Fitting an antibody to a Pasteurellaceae aldehyde-activating protein

How does an antibody grip a surface where oily and polar groups lie side by side? This site on the aldehyde-activating protein from Pasteurellaceae mixes leucines and a tryptophan with amides and charged side chains. Covering the oily groups is favorable, but a polar group stripped of water needs a new partner. All structures and binding effects described here are computed, not measured.

Target sequence: MKGKCLCGLVSISIPENKNVHACHCGNCVRWSGSPLFSLSYQQKLDISGEDFIQCYQSSEWAERAFCKKCGTHLYYHLLGTNNYELSAGLFCSENEFTLEQEIYIDSKPSFYYLGNNVPKLTEKEFLKTLGLI

Starting antibody Fv: VH: QVQLQESGPGLVKPSQTLSLTCSFSGFSLSSSDMGAGWIRQPSGKGLEWLAHIRYNDIKYYNPSLKSRLTISKDTSKNQVSLKITSVTAADTAVYFCAHAKKRETVYRYWGQGTLVTVSS VL: DIQMTQSTSSLSASVGDRVTITCRASQSTLIDANWYQQKPGKAVKLLIYYNSNLESGVPSRFSGSGSGTDYTLTISSLQQEDFATYFCQQAFFTRWTFGQGTKLEIK

Predicted complex (target, then binder):
């Protein structure tokens, strides 16, 4: 499946993946203006238009990428790894997605609520599933 | 065509500061495209990572040595430097610099290394 | 920090052999392993990055794989120029750690 930024200068190709998760952490909400809806991907990215990608290193261990022309948010990248969280919106035009879980539910702003009946993990619970605690 | 060359003092006395420089050639550099690391290898031993400086000037240090290490870069000279304070015989090693392309953290090009001996 | 352990310090093999070098991470997590070759008098050479990606100019007889805690470098048919020391490496949370190295020697 192929996703692209709003202006079309950046595109990313991945194998079919319909599993979306929502992150409610402060950085994701500040960056996205909403929860970050993403697809997990753990391989080298197949990117067209890499010269139009700008990155912001948002922590010691992570960077967030966007198209420098149109501002479309592309991915979160865990540095030193092939671990990417791709914006699900890049792939929305012809894909049928399923929300699989919400993470950082303990950090979620109070003004919204997702109606999906899915697992809702706190920061501590999520980090435990990754073996980080 | 990409080449890295370490330069250092060869011999340093205990308690002094070890200063190393890595010079890059064979490609066009800018501050946005330059990432580098320092790795050392004591005689007959494995590789020990010391420090990394990213394209955006963010710096990382080996936690066991952090208080003694300073990494810096000078993009106008195509150079990256490492300082190690208060050296002991345990700092005797071959010192390598290595290059990470653009925003990457993988060391694709390495220098041949420079031997530094700490001896009275 | 995540430690990378190469429990085999040296390995003897003959030209034409299939050789597997292993590396174990101290934690099962989101690690990607890189593999490097070191020969005396030569610059260290990147072979494999992010588990299985072959670096440009590296012969296709080299391959990498791994998941969880266990990572491998495989040489499908050993050549004379492949006798060297091999290091695995990871950079999770931007702390680069190397395995101890495995020296591949002529049998």
């Amino acid at each position: 499946m192929k996703g692209k930024c709003l202006c079309g200068l950046v595109s990313i190709s991945i194998p079919e993946n319909k599993n979306v998760h929502a992150c409610h952490c402060g950085n994701c909400v500040r960056w996205s203006g909403s929860p970050l809806f993403s697809l997990s991907y753990q391989q080298k990215l197949d990117i067209s238009g890499e010269d139009f990608i700008q990155c912001y290193q948002s922590s010691e261990w992570a960077e967030r990428a966007f198209c420098k022309k149109c501002g479309t948010h592309l991915y979160y990248h865990l540095l030193g790894t092939n671990n990417y969280e791709l914006s699900a919106g890049l792939f929305c035009s012809e894909n049928e997605f399923t929300l699989e879980q919400e993470i950082y539910i303990d950090s979620k702003p109070s003004f919204y609520y997702l109606g999906n009946n899915v697992p809702k993990l706190t920061e501590k619970e999520f980090l435990k599933t990754l073996g980080l605690i | 065509q990409v080449q890295l060359q370490e330069s250092g003092p060869g011999l340093v006395k205990p308690s002094q500061t070890l200063s190393l420089t890595c010079s890059f050639s064979g490609f066009s550099l800018s501050s946005s495209d330059m990432g580098a690391g320092w790795i050392r290898q004591p005689s007959g031993k494995g590789l020990e990572w010391l420090a990394h400086i990213r394209y955006n000037d963010i710096k990382y240090y080996n936690p066991s040595l952090k208080s003694r290490l300073t990494i810096s870069k000078d993009t106008s000279k195509n150079q990256v430097s490492l300082k190690i304070t208060s050296v002991t015989a345990a700092d005797t090693a071959v010192y390598f610099c290595a290059h990470a392309k653009k925003r990457e953290t993988v060391y694709r090009y390495w220098g041949q290394g420079t031997l530094v001996t700490v001896s009275s | 920090d995540i430690q990378m352990t190469q429990s085999t310090s040296s390995l003897s093999a003959s030209v034409g052999d299939r050789v597997t070098i292993t590396c174990r991470a101290s934690q099962s997590t989101l690690i990607d392993a890189n593999w490097y070759q070191q020969k005396p008098g030569k610059a260290v050479k990147l072979l494999i990055y992010y588990n299985s990606n072959l670096e440009s100019g590296v012969p296709s007889r080299f391959s990498g794989s791994g998941s969880g805690t266990d990572y491998t470098l495989t040489i499908s048919s050993l050549q004379q120029e492949d006798f060297a020391t091999y290091f695995c490496q990871q950079a999770f949370f931007t702390r680069w750690t190397f395995g101890q190295g495995t020296k591949l020697e002529i049998k």

Numbering runs sequentially along each chain. Antibody residues are marked VH or VL, and unmarked residues belong to the target. Each trial is compared with the parent sequence, the best design so far.

1. If VH I58H + VH Y60F + VL Y50F were made, would binding suffer? In CDR-H2, VH I58 rests on Q57, while VH Y60 hydrogen-bonds to Q57 and the E60 backbone. VL Y50, in CDR-L2, covers T81 and N82. Result: Yes, predicted binding would suffer greatly. Losing the VH Y60 hydroxyl may be responsible, but the mutations are not tested separately.

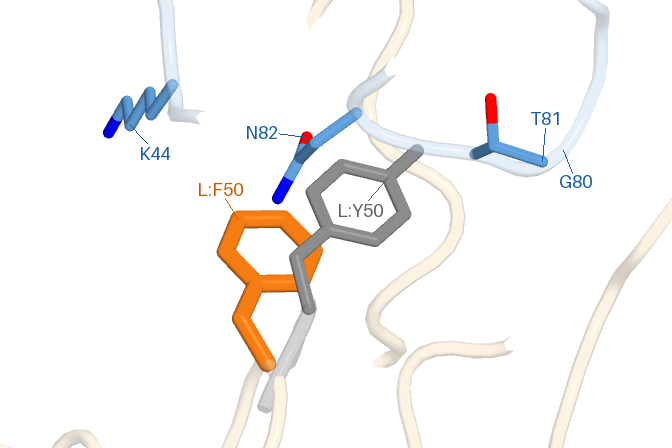
VL Y50F is shown near K44, G80, T81 and N82, with the old side chain gray, the new one orange and target residues blue. In every panel, a dashed line is a polar contact in that particular model; the text follows the consensus of the predictions, so the two can differ.

2. Judge VL F92Y, in CDR-L3, where phenylalanine lies against L78, T81 and L132: does binding drop? Result: Yes, it is predicted to drop. No reliable model of the complex emerges, though an added hydroxyl may be hard to accommodate beside two leucines.

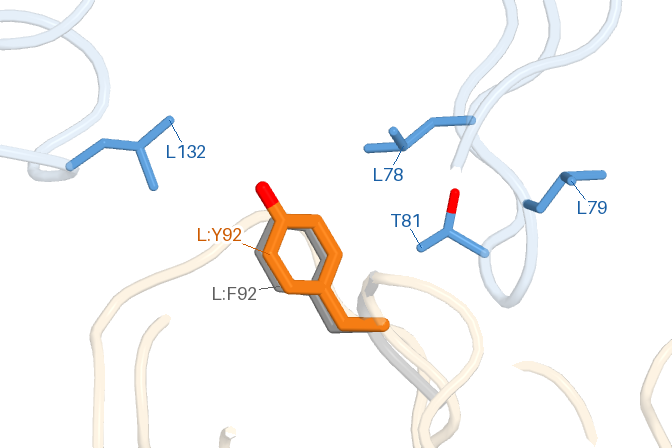
VL F92Y is shown with L78, L79, T81 and L132.

3. What's the likely effect of VH I58S, which shortens a side chain resting on Q57? Result: Likely a loss in binding. Serine probably cannot cover this strand glutamine as isoleucine does, which could expose the neighboring hydrogen bonds to water.

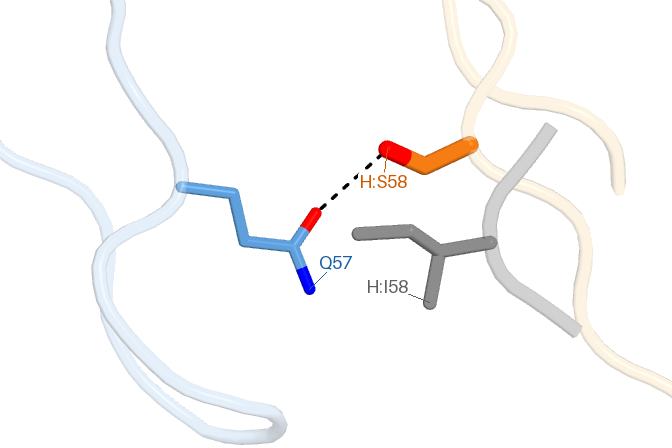
VH I58S appears beside Q57.

4. Would binding suffer with VH R54N + VH R103N + VL F93Y? VH R54 hydrogen-bonds to Q57, touches L79 and forms a salt bridge with E63. VH R103, in CDR-H3, pairs with E50 and touches C55, while VL F93 meets W61 and L132. Result: Yes, modelled binding would suffer. Neutral asparagines cannot keep the salt bridges, a plausible cost, although the tyrosine may contribute.

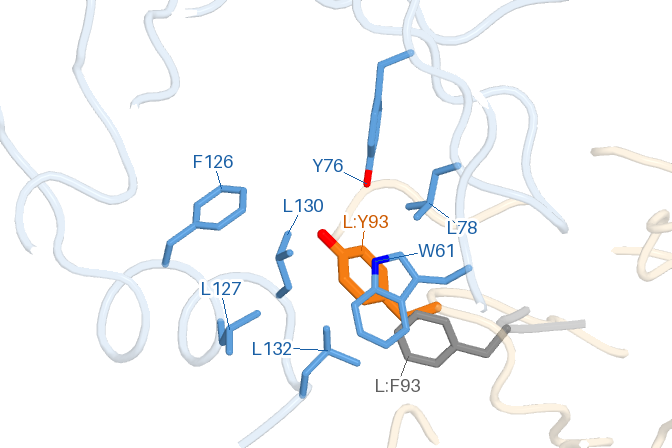
VL F93Y is drawn among target residues including W61, L78 and L132.

5. Judge VL R95E, which reverses the charge of a CDR-L3 residue that only grazes E60: does binding drop? Result: Yes, predicted binding drops steeply. Repulsion between the new glutamate and E60 is one possible cause.

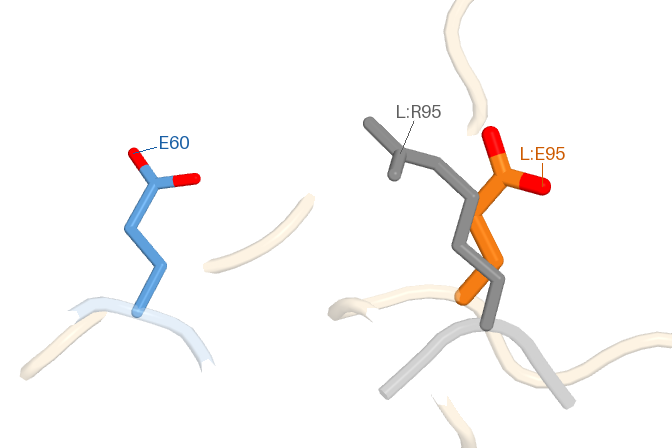
VL R95E appears beside E60.

6. What's the likely effect of VL R95T, which puts a neutral residue at that same glancing contact with E60? Result: Likely a large loss in binding. Repulsion cannot explain both replacements. The arginine may supply longer-range attraction or support its loop, but its slight contact does not account for so large an effect.

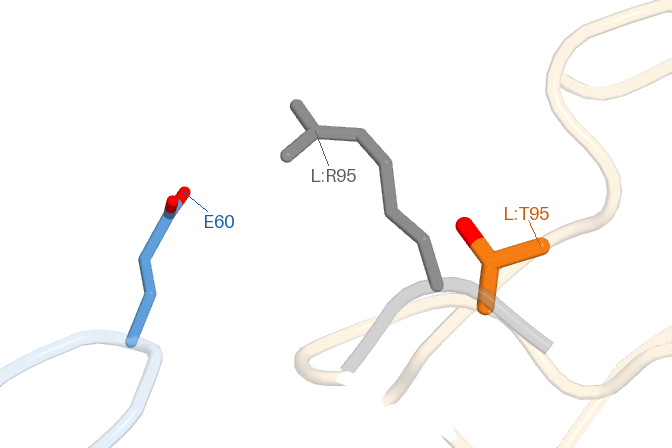
VL R95T appears beside E60.

7. If VL Y49F + VL Y50W + VL F93E were made, would binding suffer? The framework residue VL Y49 hydrogen-bonds to K44, VL Y50 covers T81 and N82, and VL F93 meets W61 and L132. Result: Yes, computed binding would suffer badly. A deleted hydrogen bond, a bulkier ring and a charge beside hydrophobic residues are all suspects.

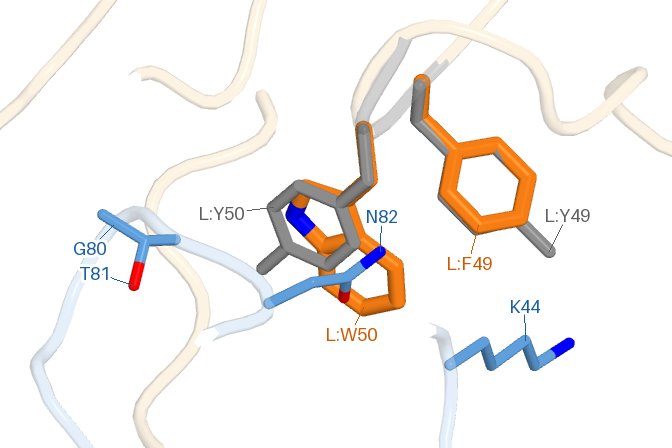
VL Y49F + VL Y50W is overlaid on the parent's pose near K44, G80, T81 and N82.

8. Judge VL N53D, in CDR-L2, where asparagine brushes K44 and N82: does binding drop? Result: Yes, it drops in the prediction. An acid near lysine looks attractive, but the cost of dehydrating it may exceed the reward. These faint contacts leave the cause open.

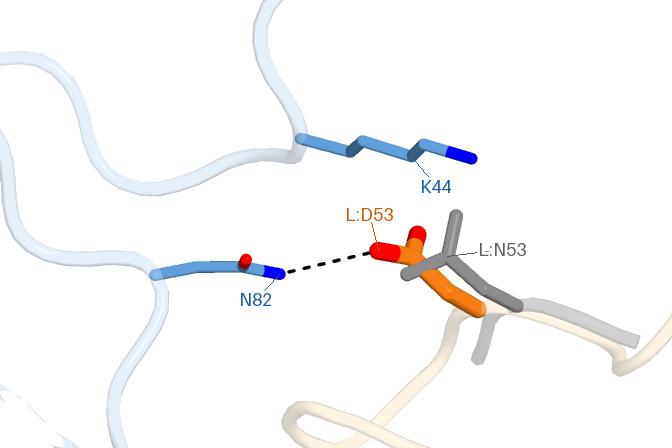
VL N53D is shown with K44 and N82.

9. What's the likely effect of VH N56G, which removes a CDR-H2 side chain at a position hydrogen-bonded to Q57? Result: Likely a large loss in binding. Glycine presumably gives up that bond and may also loosen the loop. The starting design is still the parent sequence.

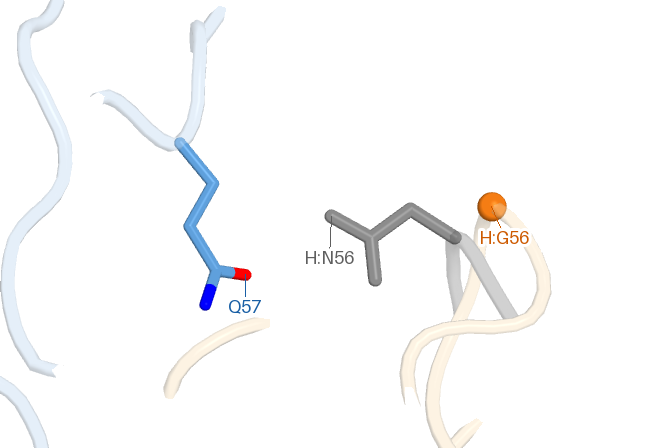
VH N56G is overlaid on the parent's pose beside Q57.

10. If VH T105V were made in CDR-H3, where threonine rests on G80, would binding suffer? Result: No, predicted binding would actually improve, and this becomes the parent sequence. The valine only skims L79 and G80, while VL Y50 gains contact with G80 and VL L30 loses its packing against N83. Exchanging a hydroxyl for a methyl may make this position cheaper to bury.

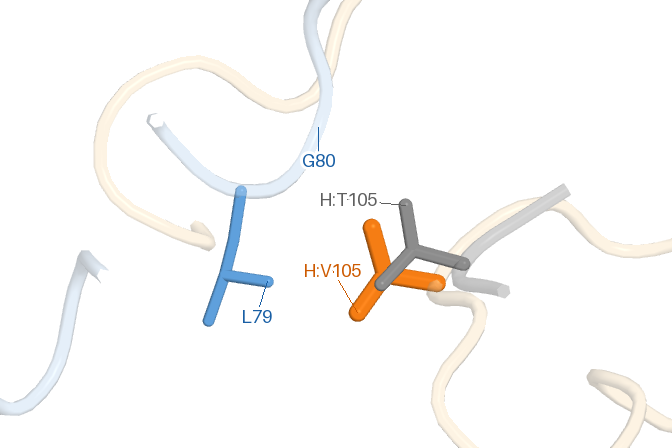
VH T105V is shown with L79 and G80.

11. Judge VH N56S + VL Y50H + VL F93Y: does binding drop? In the parent sequence, VH N56 bonds to Q57, VL Y50 spans G80 through N82, and VL F93 touches W61. Result: Yes, modelled binding drops sharply. Serine may be too short to reach Q57, consistent with the glycine result, but either ring change could also matter.

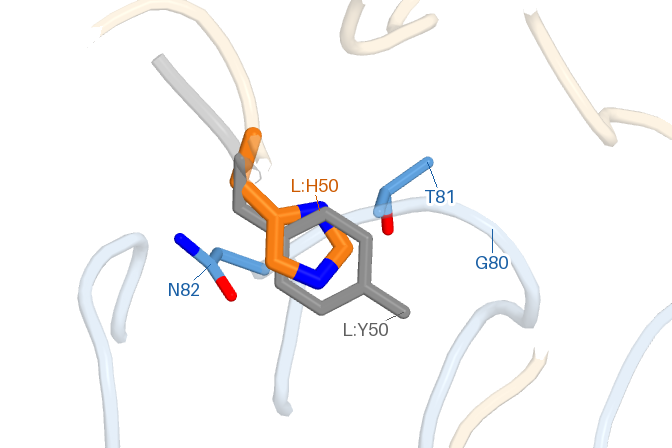
VL Y50H is drawn with G80, T81 and N82.

12. What's the likely effect of VH N56D, which keeps the shape of this Q57 partner but makes it an acid? Result: Likely a large loss in binding. Aspartate adds a charge and, like glycine, has no side-chain hydrogen-bond donor, suggesting that the neutral amide itself matters.

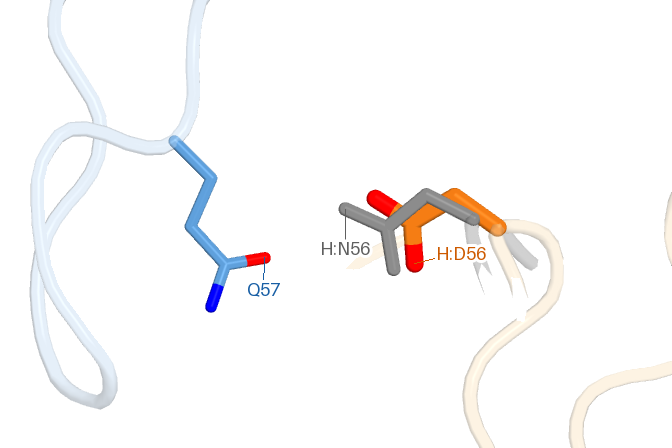
VH N56D is overlaid on the parent's pose next to Q57.

13. If VL F92T were made, removing a ring that now contacts L78 and L132, would binding suffer? Result: No, predicted binding would improve greatly, and the mutation joins the parent sequence. Threonine sits against T81, while VL L30 reaches L132 and VL T94 reaches W61. Since tyrosine fares poorly here, a smaller side chain may let the neighboring residues settle closer to the target.

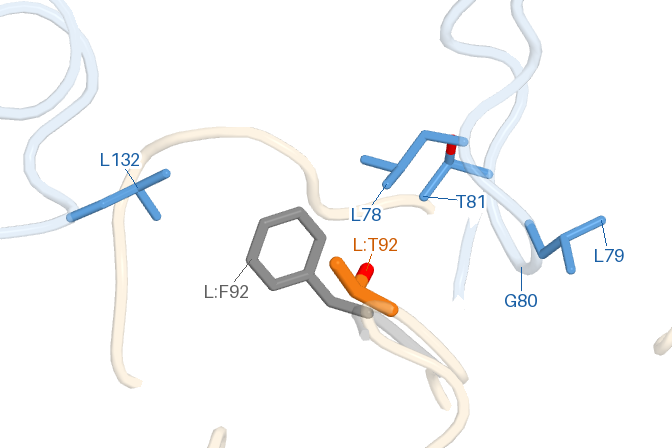
VL F92T is shown with L78, L79, G80, T81 and L132.

14. Judge VH V105W + VL T29M + VL Y50V: does binding drop? VH V105 skims L79 and G80, VL T29 in CDR-L1 touches the helix residue L130 and bonds to its backbone, and VL Y50 spans G80 through N82. Result: Yes, computed binding drops heavily. Tryptophan makes extensive contact, including hydrogen bonds to H77 and the T81 backbone, but the antibody shifts. VH R54 and VH N56 lose their bonds to Q57, and VH K101 approaches the like-charged K44. Methionine touches L130 without the backbone bond, and the new valine retains only N82. The local gains seem outweighed by the wider disruption.

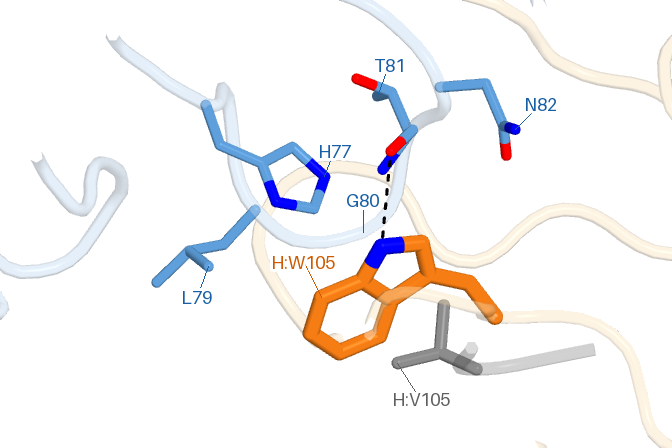
VH V105W is shown near H77, L79, G80, T81 and N82, with the parent antibody overlaid on the new pose.

15. What's the likely effect of VH I58M + VL Y50W + VL T94S? VH I58 rests on Q57, and VL Y50 spans G80 through N82. VL T94, in CDR-L3, touches W61 and L79 and bonds to the E60 backbone. Result: Likely a large loss in binding. Methionine still meets Q57, and tryptophan gives up G80 while its backbone bonds to N82. Serine keeps the E60 bond but loses W61 and L79. The missing threonine methyl may matter, though its effect is not isolated.

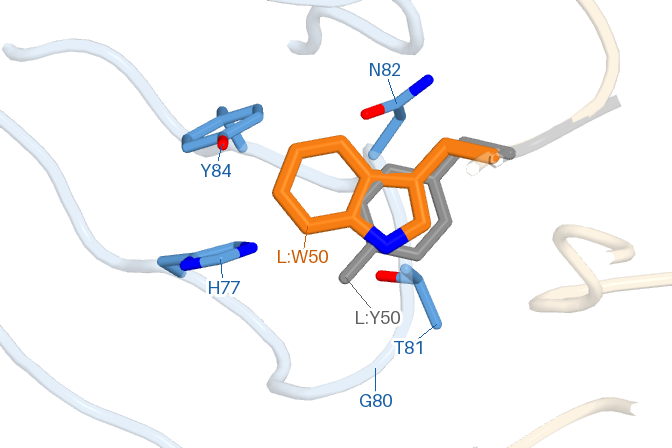
VL Y50W is drawn with H77, G80, T81, N82 and Y84.

16. Would binding suffer with VH S31I + VL A33V + VL F93W? The first two positions, in CDR-H1 and CDR-L1, make no consistent target contact, while VL F93 now meets W61, L78 and L132. Result: No, binding is predicted to improve, and all three enter the parent sequence. Tryptophan keeps the same partners, the other two still lack stable contact, and VL T94 loses its E60 bond. A broader ring may cover the hydrophobic patch better, but indirect effects of the other mutations remain possible.

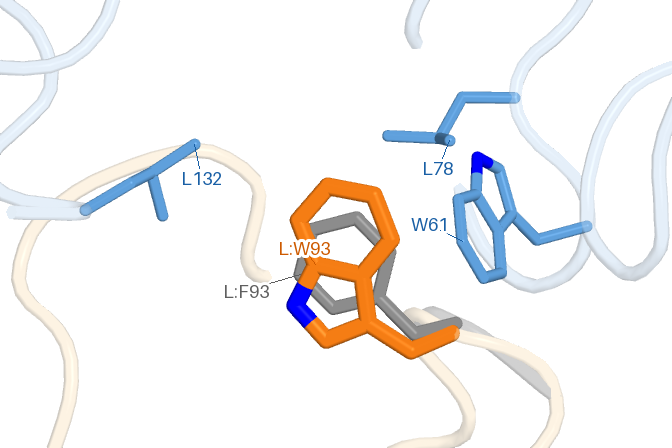
VL F93W is shown with W61, L78 and L132.

17. Judge VL T94F, where threonine nestles against W61 and L79: does binding drop? Result: Yes, predicted binding drops steeply, and the parent sequence stands. There is no dependable structure to inspect, but the ring is probably too large for this space despite its oily neighbors.

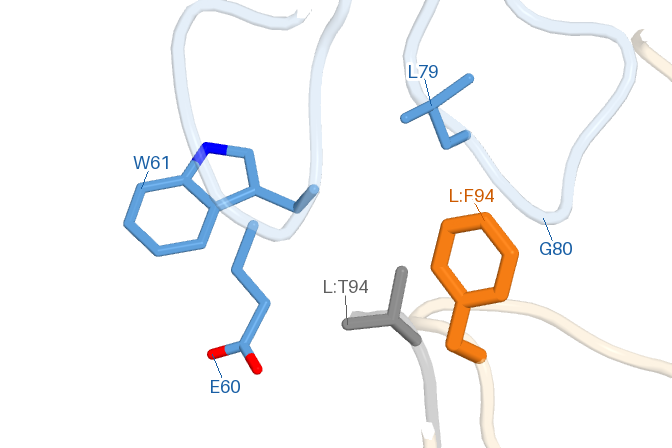
VL T94F is drawn with E60, W61, L79 and G80.

The best design carries VH S31I + VH T105V + VL A33V + VL F92T + VL F93W. It has a confidently modelled interface and is predicted to bind far better than the start.

Final sequence: VH: QVQLQESGPGLVKPSQTLSLTCSFSGFSLSISDMGAGWIRQPSGKGLEWLAHIRYNDIKYYNPSLKSRLTISKDTSKNQVSLKITSVTAADTAVYFCAHAKKREVVYRYWGQGTLVTVSS VL: DIQMTQSTSSLSASVGDRVTITCRASQSTLIDVNWYQQKPGKAVKLLIYYNSNLESGVPSRFSGSGSGTDYTLTISSLQQEDFATYFCQQATWTRWTFGQGTKLEIK

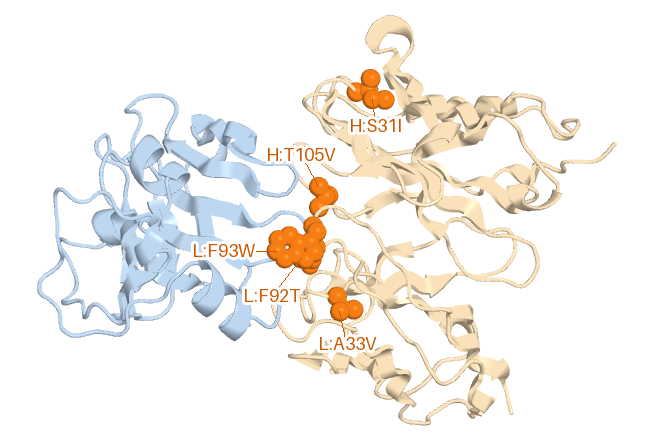
The whole final complex shows the target in pale blue, the antibody in pale orange and the side chains that differ from the start as orange spheres.

So what does this target want? Around Q57, the predictions favor an intact CDR-H2: hydrogen bonds from VH R54, VH N56 and VH Y60, nonpolar cover from VH I58, and a salt bridge from VH R54 to E63. They also favor arginine at VL 95, near E60.

Along the stretch from L78 to N82, they favor compact, branched side chains: valine at VH 105 and threonine at VL 92 and VL 94. The best model places a large aromatic at VL 93 against W61, L78 and L132, although that choice is tested only in combination. It also retains VL Y50 over the G80 loop and hydrogen bonds from VL T29, VL D32 and VL Y49.

The predictions argue against acids at VH 56, VL 53 and VL 95, against trimming the side chains around Q57, and against aromatic rings at VL 92 or VL 94. New contacts appear to be a poor bargain when the antibody shifts and gives up its bonds to Q57.